The target is a hemerythrin family protein from Ignavibacteriota.

Target sequence: MTLMSFGKEQKIGIKEIDDQHKAIVDSVNHLYEIKDHEKKEILDSFNVLLSQLKNHFISEEIFMKEHKVLQFISHKLEHDRALSKYSDYYRKFKINKTPFDADILVSLKNWMENHLIKKDFQLQSYMTKN

Starting minibinder: NSSLFEFTMRDGDRSFTMIYDNETMKYYVKLNGSSEAKPATDVDIRARDDILIVRYRFQGKRYLALGLYDPDKQTVRGIDVRNSRIEELQ

A model of the two together, with the target as the first chain:
């Protein structure tokens, strides 16, 4: 069972960014599949997901600077808030302040879908520049 | 042409406005009702939850400003600018 899907309708047309998005979706779905597995396995996979998110946000921010994308700062701040939220969750889980709750993955899914619609599709217009 | 991204943090009579020019990728600051925006460097803007954290160098000194960021309105409010720190970053 998959929590997230990624297809043509989720692609923004920037290959590196779309590939990274797909890899994140695959990692979210993997974490959802292993949600009842041993703590170490969940921690290791969550750490991979955080690294993928961080790298993905960096790639988008580089693109935005290179193309002088309007609203770069507000877009970056959405990245910062998301990364801090999920990094804080990972830390609390790692030190036993919270058990793993798969609802965190639903939260990330919802955030990603909304962020894509609200922010990332704007980037398409900078690729198809006349 | 380029467009500006700007936000203002207020606490009573104190204010801090940061201006970012997307075309030149340069930052400017206006303090305490000043009408003139002047260059800022070494700017680092980050967010954690609803807290906006701004570090910058202005007229030779390093500063830290904190604000409450509203991501829906893309505005910053509720900062204690009266206590805006004049700090040297180590």
């Amino acid at each position: 069972m998959t929590l997230m899907s990624f297809g043509k309708e989720q692609k923004i047309g920037i290959k590196e960014i779309d590939d990274q998005h797909k890899a994140i979706v695959d990692s979210v779905n993997h974490l959802y599949e292993i949600k009842d597995h041993e703590k170490k396995e969940i921690l290791d996979s969550f750490n991979v997901l955080l690294s993928q998110l961080k790298n993905h946000f960096i790639s988008e921010e580089i693109f935005m600077k290179e193309h002088k994308v309007l609203q770069f700062i507000s877009h970056k701040l959405e990245h910062d808030r998301a990364l801090s939220k999920y990094s804080d969750y990972y830390r609390k889980f790692k030190i036993n302040k919270t058990p793993f709750d798969a609802d965190i993955l639903v939260s990330l899914k919802n955030w990603m879908e909304n962020h894509l619609i609200k922010k990332d599709f704007q980037l398409q217009s900078y690729m198809t520049k006349n | 042409n380029s467009s500006l991204f700007e936000f203002t943090m207020r606490d009573g009579d104190r204010s801090f406005t940061m201006i970012y020019d997307n075309e030149t990728m340069k930052y400017y600051v206006k303090l305490n009702g000043s009408s003139e925006a002047k260059p800022a460097t070494d700017v680092d803007i980050r967010a954690r939850d609803d807290i906006l954290i701004v570090r910058y160098r202005f007229q030779g000194k390093r500063y830290l400003a904190l604000g409450l960021y509203d991501p829906d309105k893309q505005t910053v409010r509720g900062i204690d600018v009266r206590n805006s720190r004049i700090e040297e970053l180590q």

All structures and binding effects described here are computed predictions, not measurements.

## Candidate 1: Y20S and R46M

The calculation strongly disfavors Y20S with R46M. Binder Y20, on strand 2, packs against target F72 and I73, while R46, on strand 4, only grazes target K76, L77 and D80. The variant has no reliable pose. Serine may be too small to cover the hydrophobic pair, though the two swaps are not separated here.

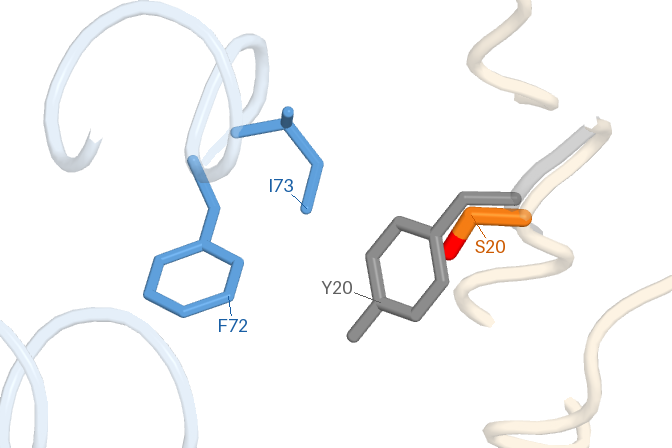
Y20S overlaid on the earlier pose beside target F72 and I73, with the old side chain gray, the new one orange and target residues blue. The close-ups each come from a single predicted structure, whose polar contacts are dashed; a bond that most other predictions lack is treated as absent in the text.

## Candidate 2: A47L

Predicted binding is weaker with A47L. Binder A47, on strand 4, rests against target L77 and R81 and makes a backbone hydrogen bond to D80. Leucine leaves the placement uncertain, perhaps because its bulk prevents such a close approach.

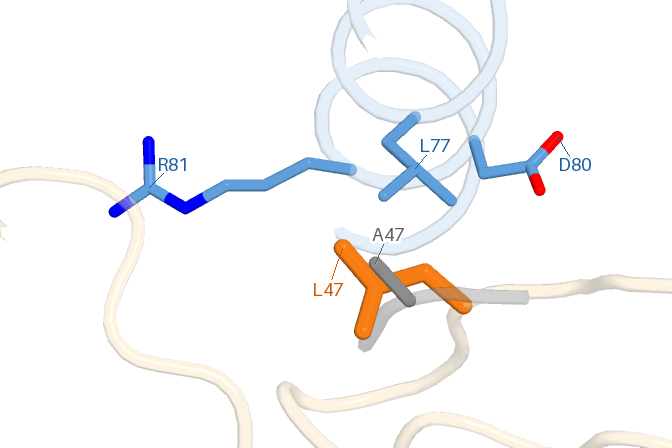
A47L with target L77, D80 and R81.

## Candidate 3: N22A

N22A is favored by the calculation and is carried forward as the best design so far. The binder's loop asparagine brushes target K68 through F72; alanine brushes only K68, V69 and L70, and binder F5 gains packing on target S74. Trimming a polar side chain may help the loop settle against this partly hydrophobic stretch.

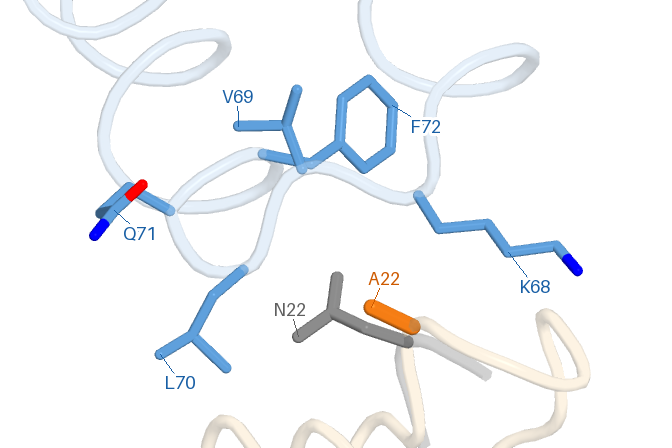
N22A beside target K68 through F72.

## Candidate 4: I79L

I79L leaves predicted binding essentially unchanged and is not kept. Neither side chain at this binder loop position makes lasting contact with the target.

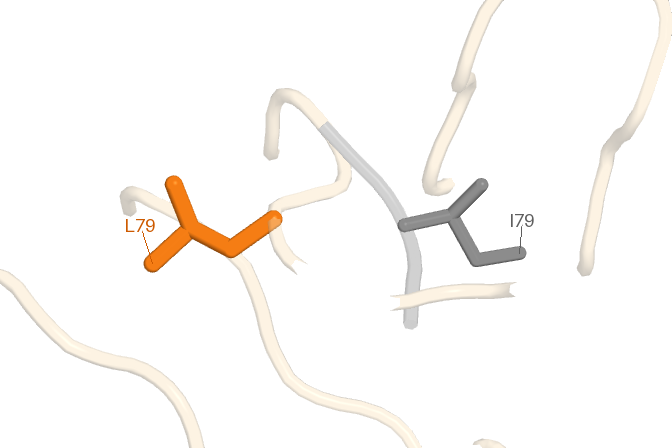
I79L, with the old binder overlaid on the new pose and no target residue nearby.

## Candidate 5: P71W

With P71W, predicted binding is much weaker. The binder's loop proline packs on target R81, whereas tryptophan meets K65, K68, V69 and F72 in a different pose. The large ring probably cannot fit the original arrangement, and its new contacts do not compensate.

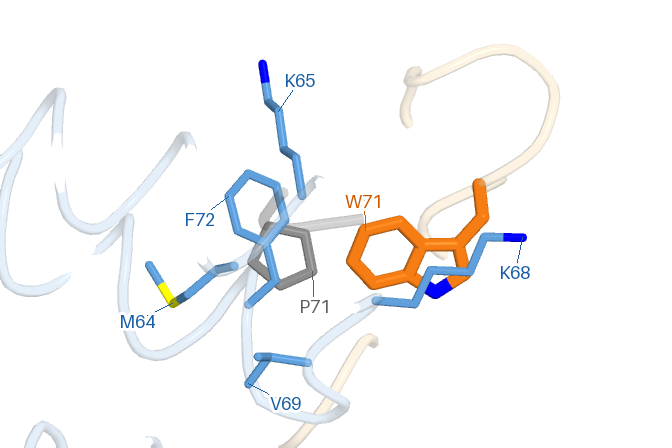
P71W near target M64, K65, K68, V69 and F72, with the old binder overlaid on the new pose.

## Candidate 6: R46L and D49E

R46L with D49E is heavily disfavored. Binder R46 lightly touches target K76, L77 and D80, and loop residue D49 makes a backbone hydrogen bond to target R81. No dependable pose remains, and either the branched leucine or the longer acid could be responsible.

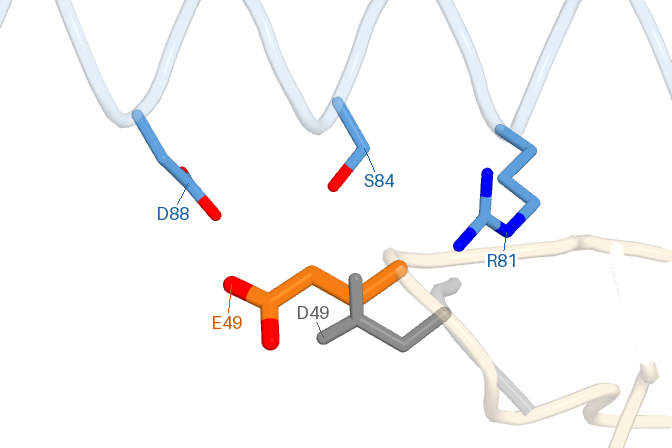
D49E with target R81, S84 and D88.

## Candidate 7: R48E and R55E

Predicted binding falls sharply with R48E and R55E. Binder R48, on strand 4, packs on target S84 and forms a salt bridge with D88; R55, on strand 5, has no stable target contact. The variant cannot be placed with confidence. Putting an acid opposite D88 is a plausible cause, but R55E may contribute.

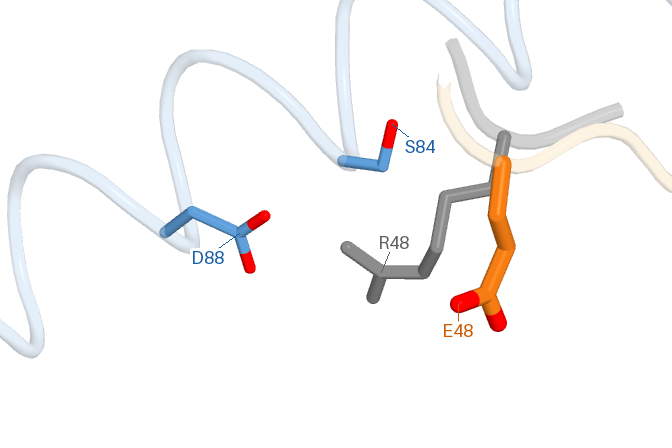
R48E overlaid on the earlier pose beside target S84 and D88.

## Candidate 8: T41E

The calculation is indifferent to T41E, which is set aside. This binder loop position has no persistent target contact before or after. Binder A22 gains packing on target K68, with no evident benefit.

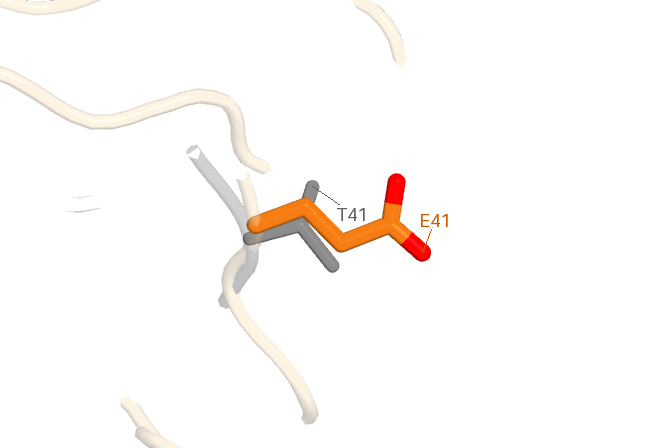
T41E, with no target residue close enough to draw.

## Candidate 9: D49G

D49G makes little difference to predicted binding and is not retained. Glycine keeps the binder's backbone hydrogen bond to target R81 and adds one to S84, suggesting that the aspartate side chain is dispensable. Lost packing of binder Y27 on target I73 and binder A47 on target L77 may offset the gain.

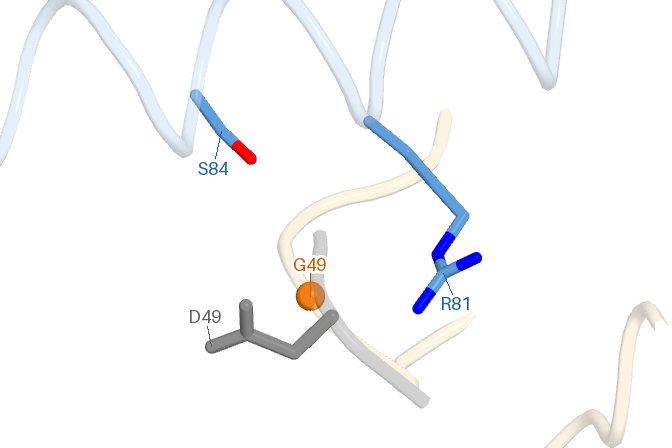
D49G with target R81 and S84.

## Candidate 10: A22G and R48E

The calculation strongly disfavors A22G with R48E. Binder A22 had skimmed target K68 to L70, and R48 had paired with target D88; now the pose is unresolved. Glycine may loosen the loop while glutamate repels D88, but their shares are unknown.

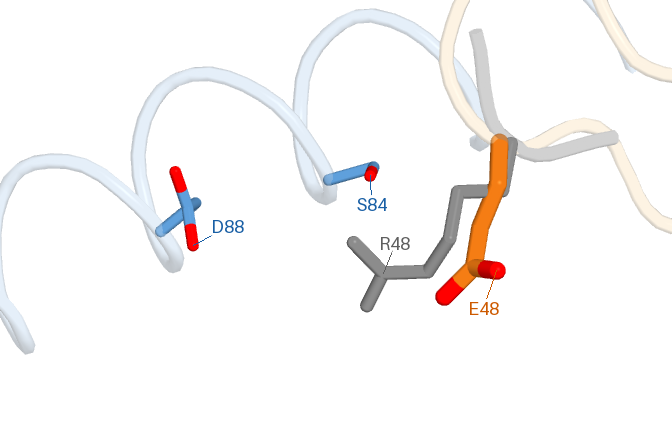
R48E with target S84 and D88.

## Candidate 11: R48E

R48E alone weakens predicted binding. The salt bridge to target D88 disappears, and glutamate only grazes S84. Binder Y27 also loses packing on target I73, as do binder A47 and Y69 on target L77. This supports a role for the charge pair, while the steeper falls in candidates 7 and 10 suggest that their other swaps add harm.

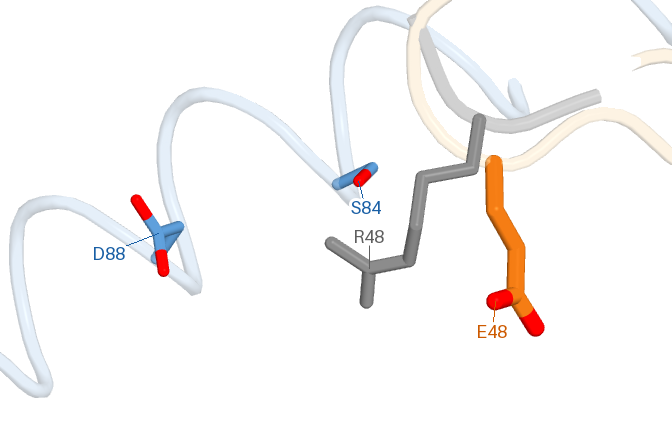
The single swap R48E beside target S84 and D88.

## Candidate 12: R46N

Predicted binding is far weaker with R46N. Binder R46 skims target K76, L77 and D80, whereas asparagine skims L77 and R81 in a changed pose. Such light contacts do not explain the loss, though a short polar side chain may support strand 4 poorly.

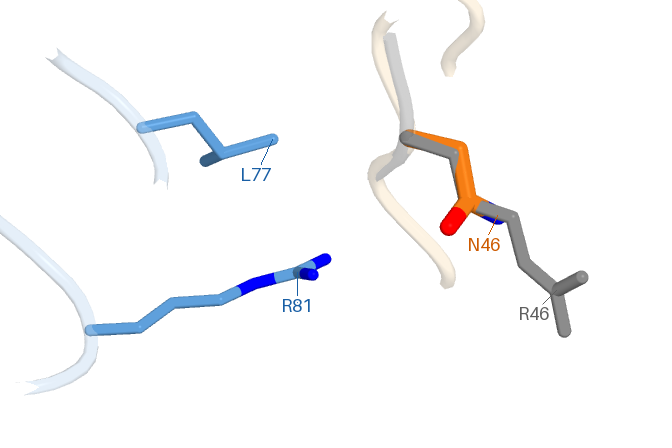
R46N near target L77 and R81, with the old binder overlaid on the new pose.

## Candidate 13: R46Y

R46Y is also strongly disfavored. The binder arginine's light contact with target K76, L77 and D80 gives way to an uncertain pose. A rigid ring may fit poorly where a long, flexible chain can adapt.

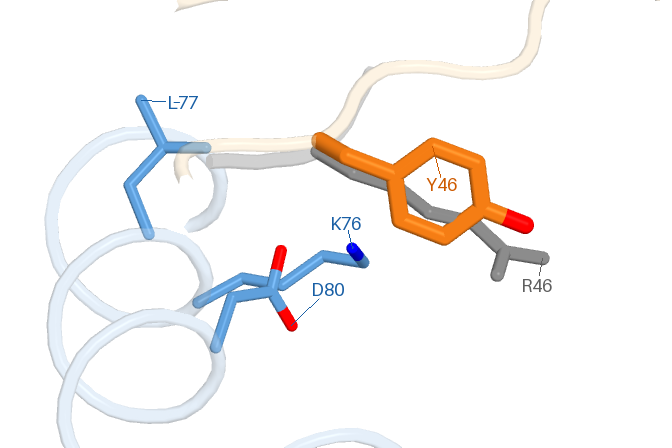
R46Y overlaid on the earlier pose beside target K76, L77 and D80.

## Candidate 14: F5Y and L52R

F5Y with L52R gives much weaker predicted binding. Binder F5, on strand 1, packs on target I73 and S74, and L52, on strand 5, packs on target L77. No convincing pose survives. Both swaps bring polarity to hydrophobic contacts, so either could be at fault.

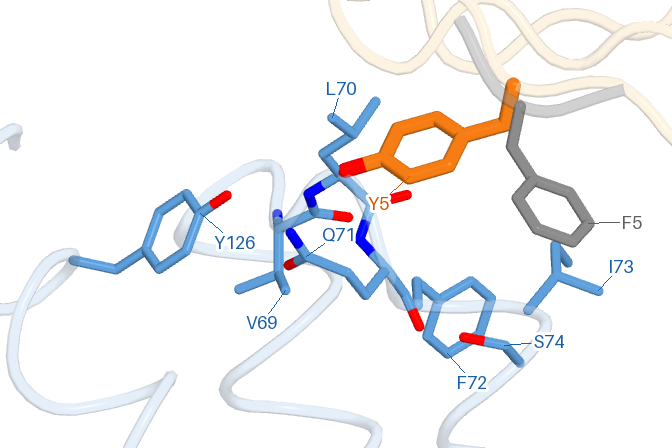
F5Y overlaid on the earlier pose near target V69 through S74 and Y126.

## Candidate 15: Q59E and R77N

The calculation strongly favors Q59E with R77N, and both join N22A in the best design so far. Neither binder loop position holds a steady target contact, before or after. Elsewhere, binder Q74 gains packing on target S74, binder Y69 loses it on target R81, and binder R46 sits near the like-charged target K76.

These contacts do not account for the gain. A more negative binder may suit this lysine- and arginine-bearing surface, or its loops may shift; neither swap can be credited alone.

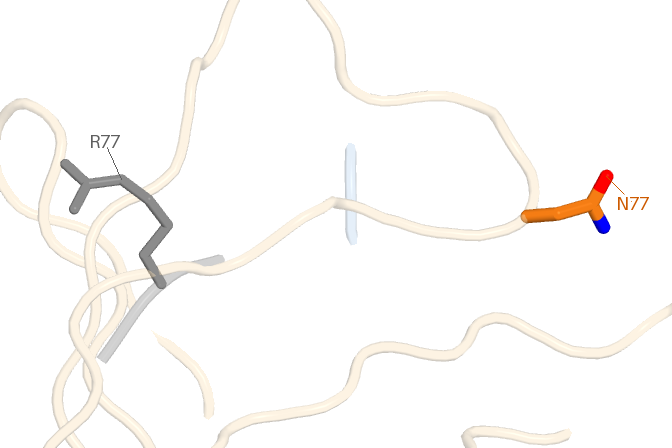
R77N, with the old binder overlaid on the new pose and no target residue nearby.

## Candidate 16: F5H and M25F

Predicted binding drops steeply with F5H and M25F. Binder position 5 still packs on target I73, position 25 on strand 3 still packs on target K65, and binder R46 is no longer close to target K76. The contacts leave the drop unexplained, although histidine is a more polar partner for I73 and phenylalanine is stiffer than methionine.

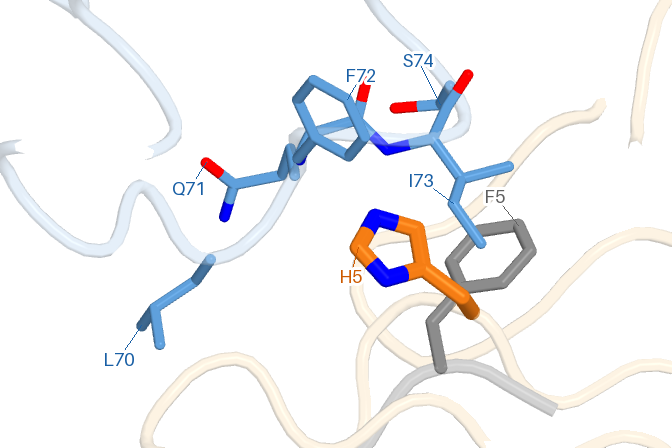
F5H beside target L70 through S74.

## Candidate 17: Y20F and R46M

Y20F with R46M is neither favored nor disfavored and is not adopted. Binder F20 preserves packing on target F72 and I73, and M46 trades the like-charge encounter for light contact with target K76, L77 and D80. Binder M25 gains packing on target K68 and F72, while binder E23 loses its salt bridge to K68 and binder Y69 its packing on L77. Tolerance of M46 here points to Y20S as the likelier problem in candidate 1.

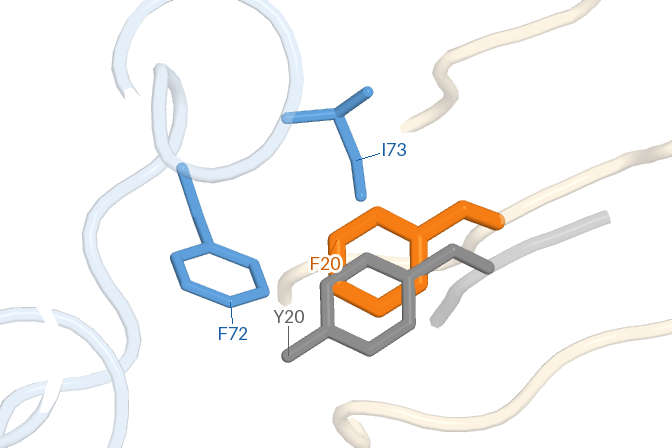
Y20F with target F72 and I73.

## Candidate 18: Y20M and E23I

Predicted binding holds about level with Y20M and E23I, and neither is kept. Binder M20 still covers target F72 and I73, suggesting that hydrophobic bulk matters more than a ring. In the binder loop, I23 replaces the salt bridge to target K68 with a backbone hydrogen bond, and nearby M25 gains packing on target F72.

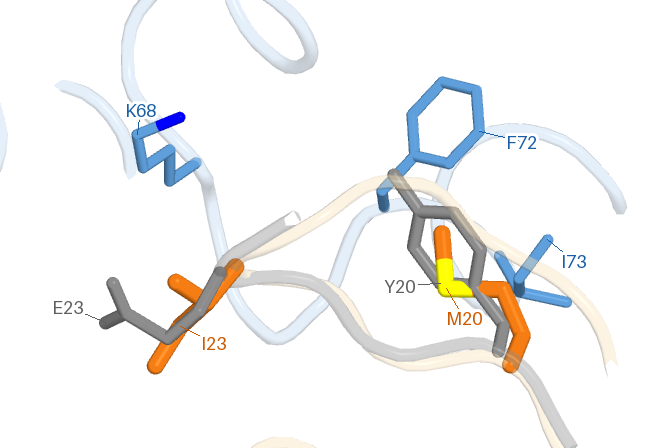
Y20M and E23I with target K68, F72 and I73.

## What the predictions favor

The best design overall is candidate 15, carrying N22A, Q59E and R77N. It has a confidently modelled interface and far stronger predicted binding than the start.

Final sequence: NSSLFEFTMRDGDRSFTMIYDAETMKYYVKLNGSSEAKPATDVDIRARDDILIVRYRFEGKRYLALGLYDPDKQTVNGIDVRNSRIEELQ

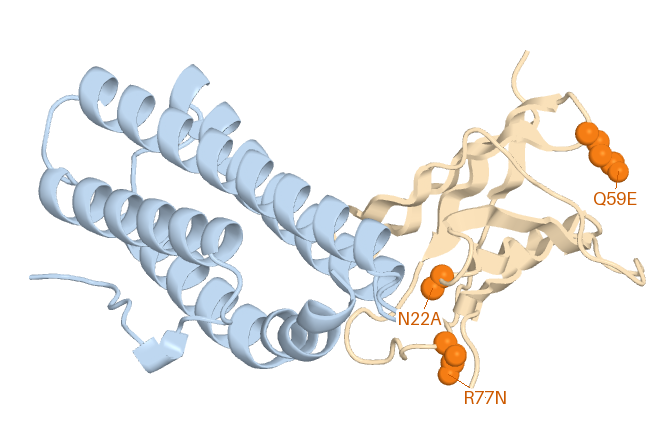
The final complex, with the target pale blue, the binder pale orange and side chains that differ from the start as orange spheres.

The predictions favor hydrophobic cover for target F72, I73 and L77. Binder F5, Y20, Y27 and I45 gather on I73, with Y20 also covering F72, while A47, L52 and Y69 meet L77. Position 20 accepts tyrosine, phenylalanine or methionine in the combinations tried. Serine there, and more polar residues at 5 and 52, appear only in disfavored pairs and warrant caution.

Along the target helix, binder I45, A47 and D49 make backbone hydrogen bonds to K76, D80 and R81. The calculation prefers compact alanine at 47 and proline at 71 to the larger residues tried. Position 46 seems to need a long, flexible chain such as arginine or methionine, rather than asparagine or tyrosine.

Binder R48 should stay positive opposite target D88. Binder D50 pairs with target R81 but is untested, while the bridge from binder E23 to target K68 appears replaceable. Alanine is favored over asparagine at binder position 22, and E59 with N77 is worth keeping together, even though neither makes steady contact with the target.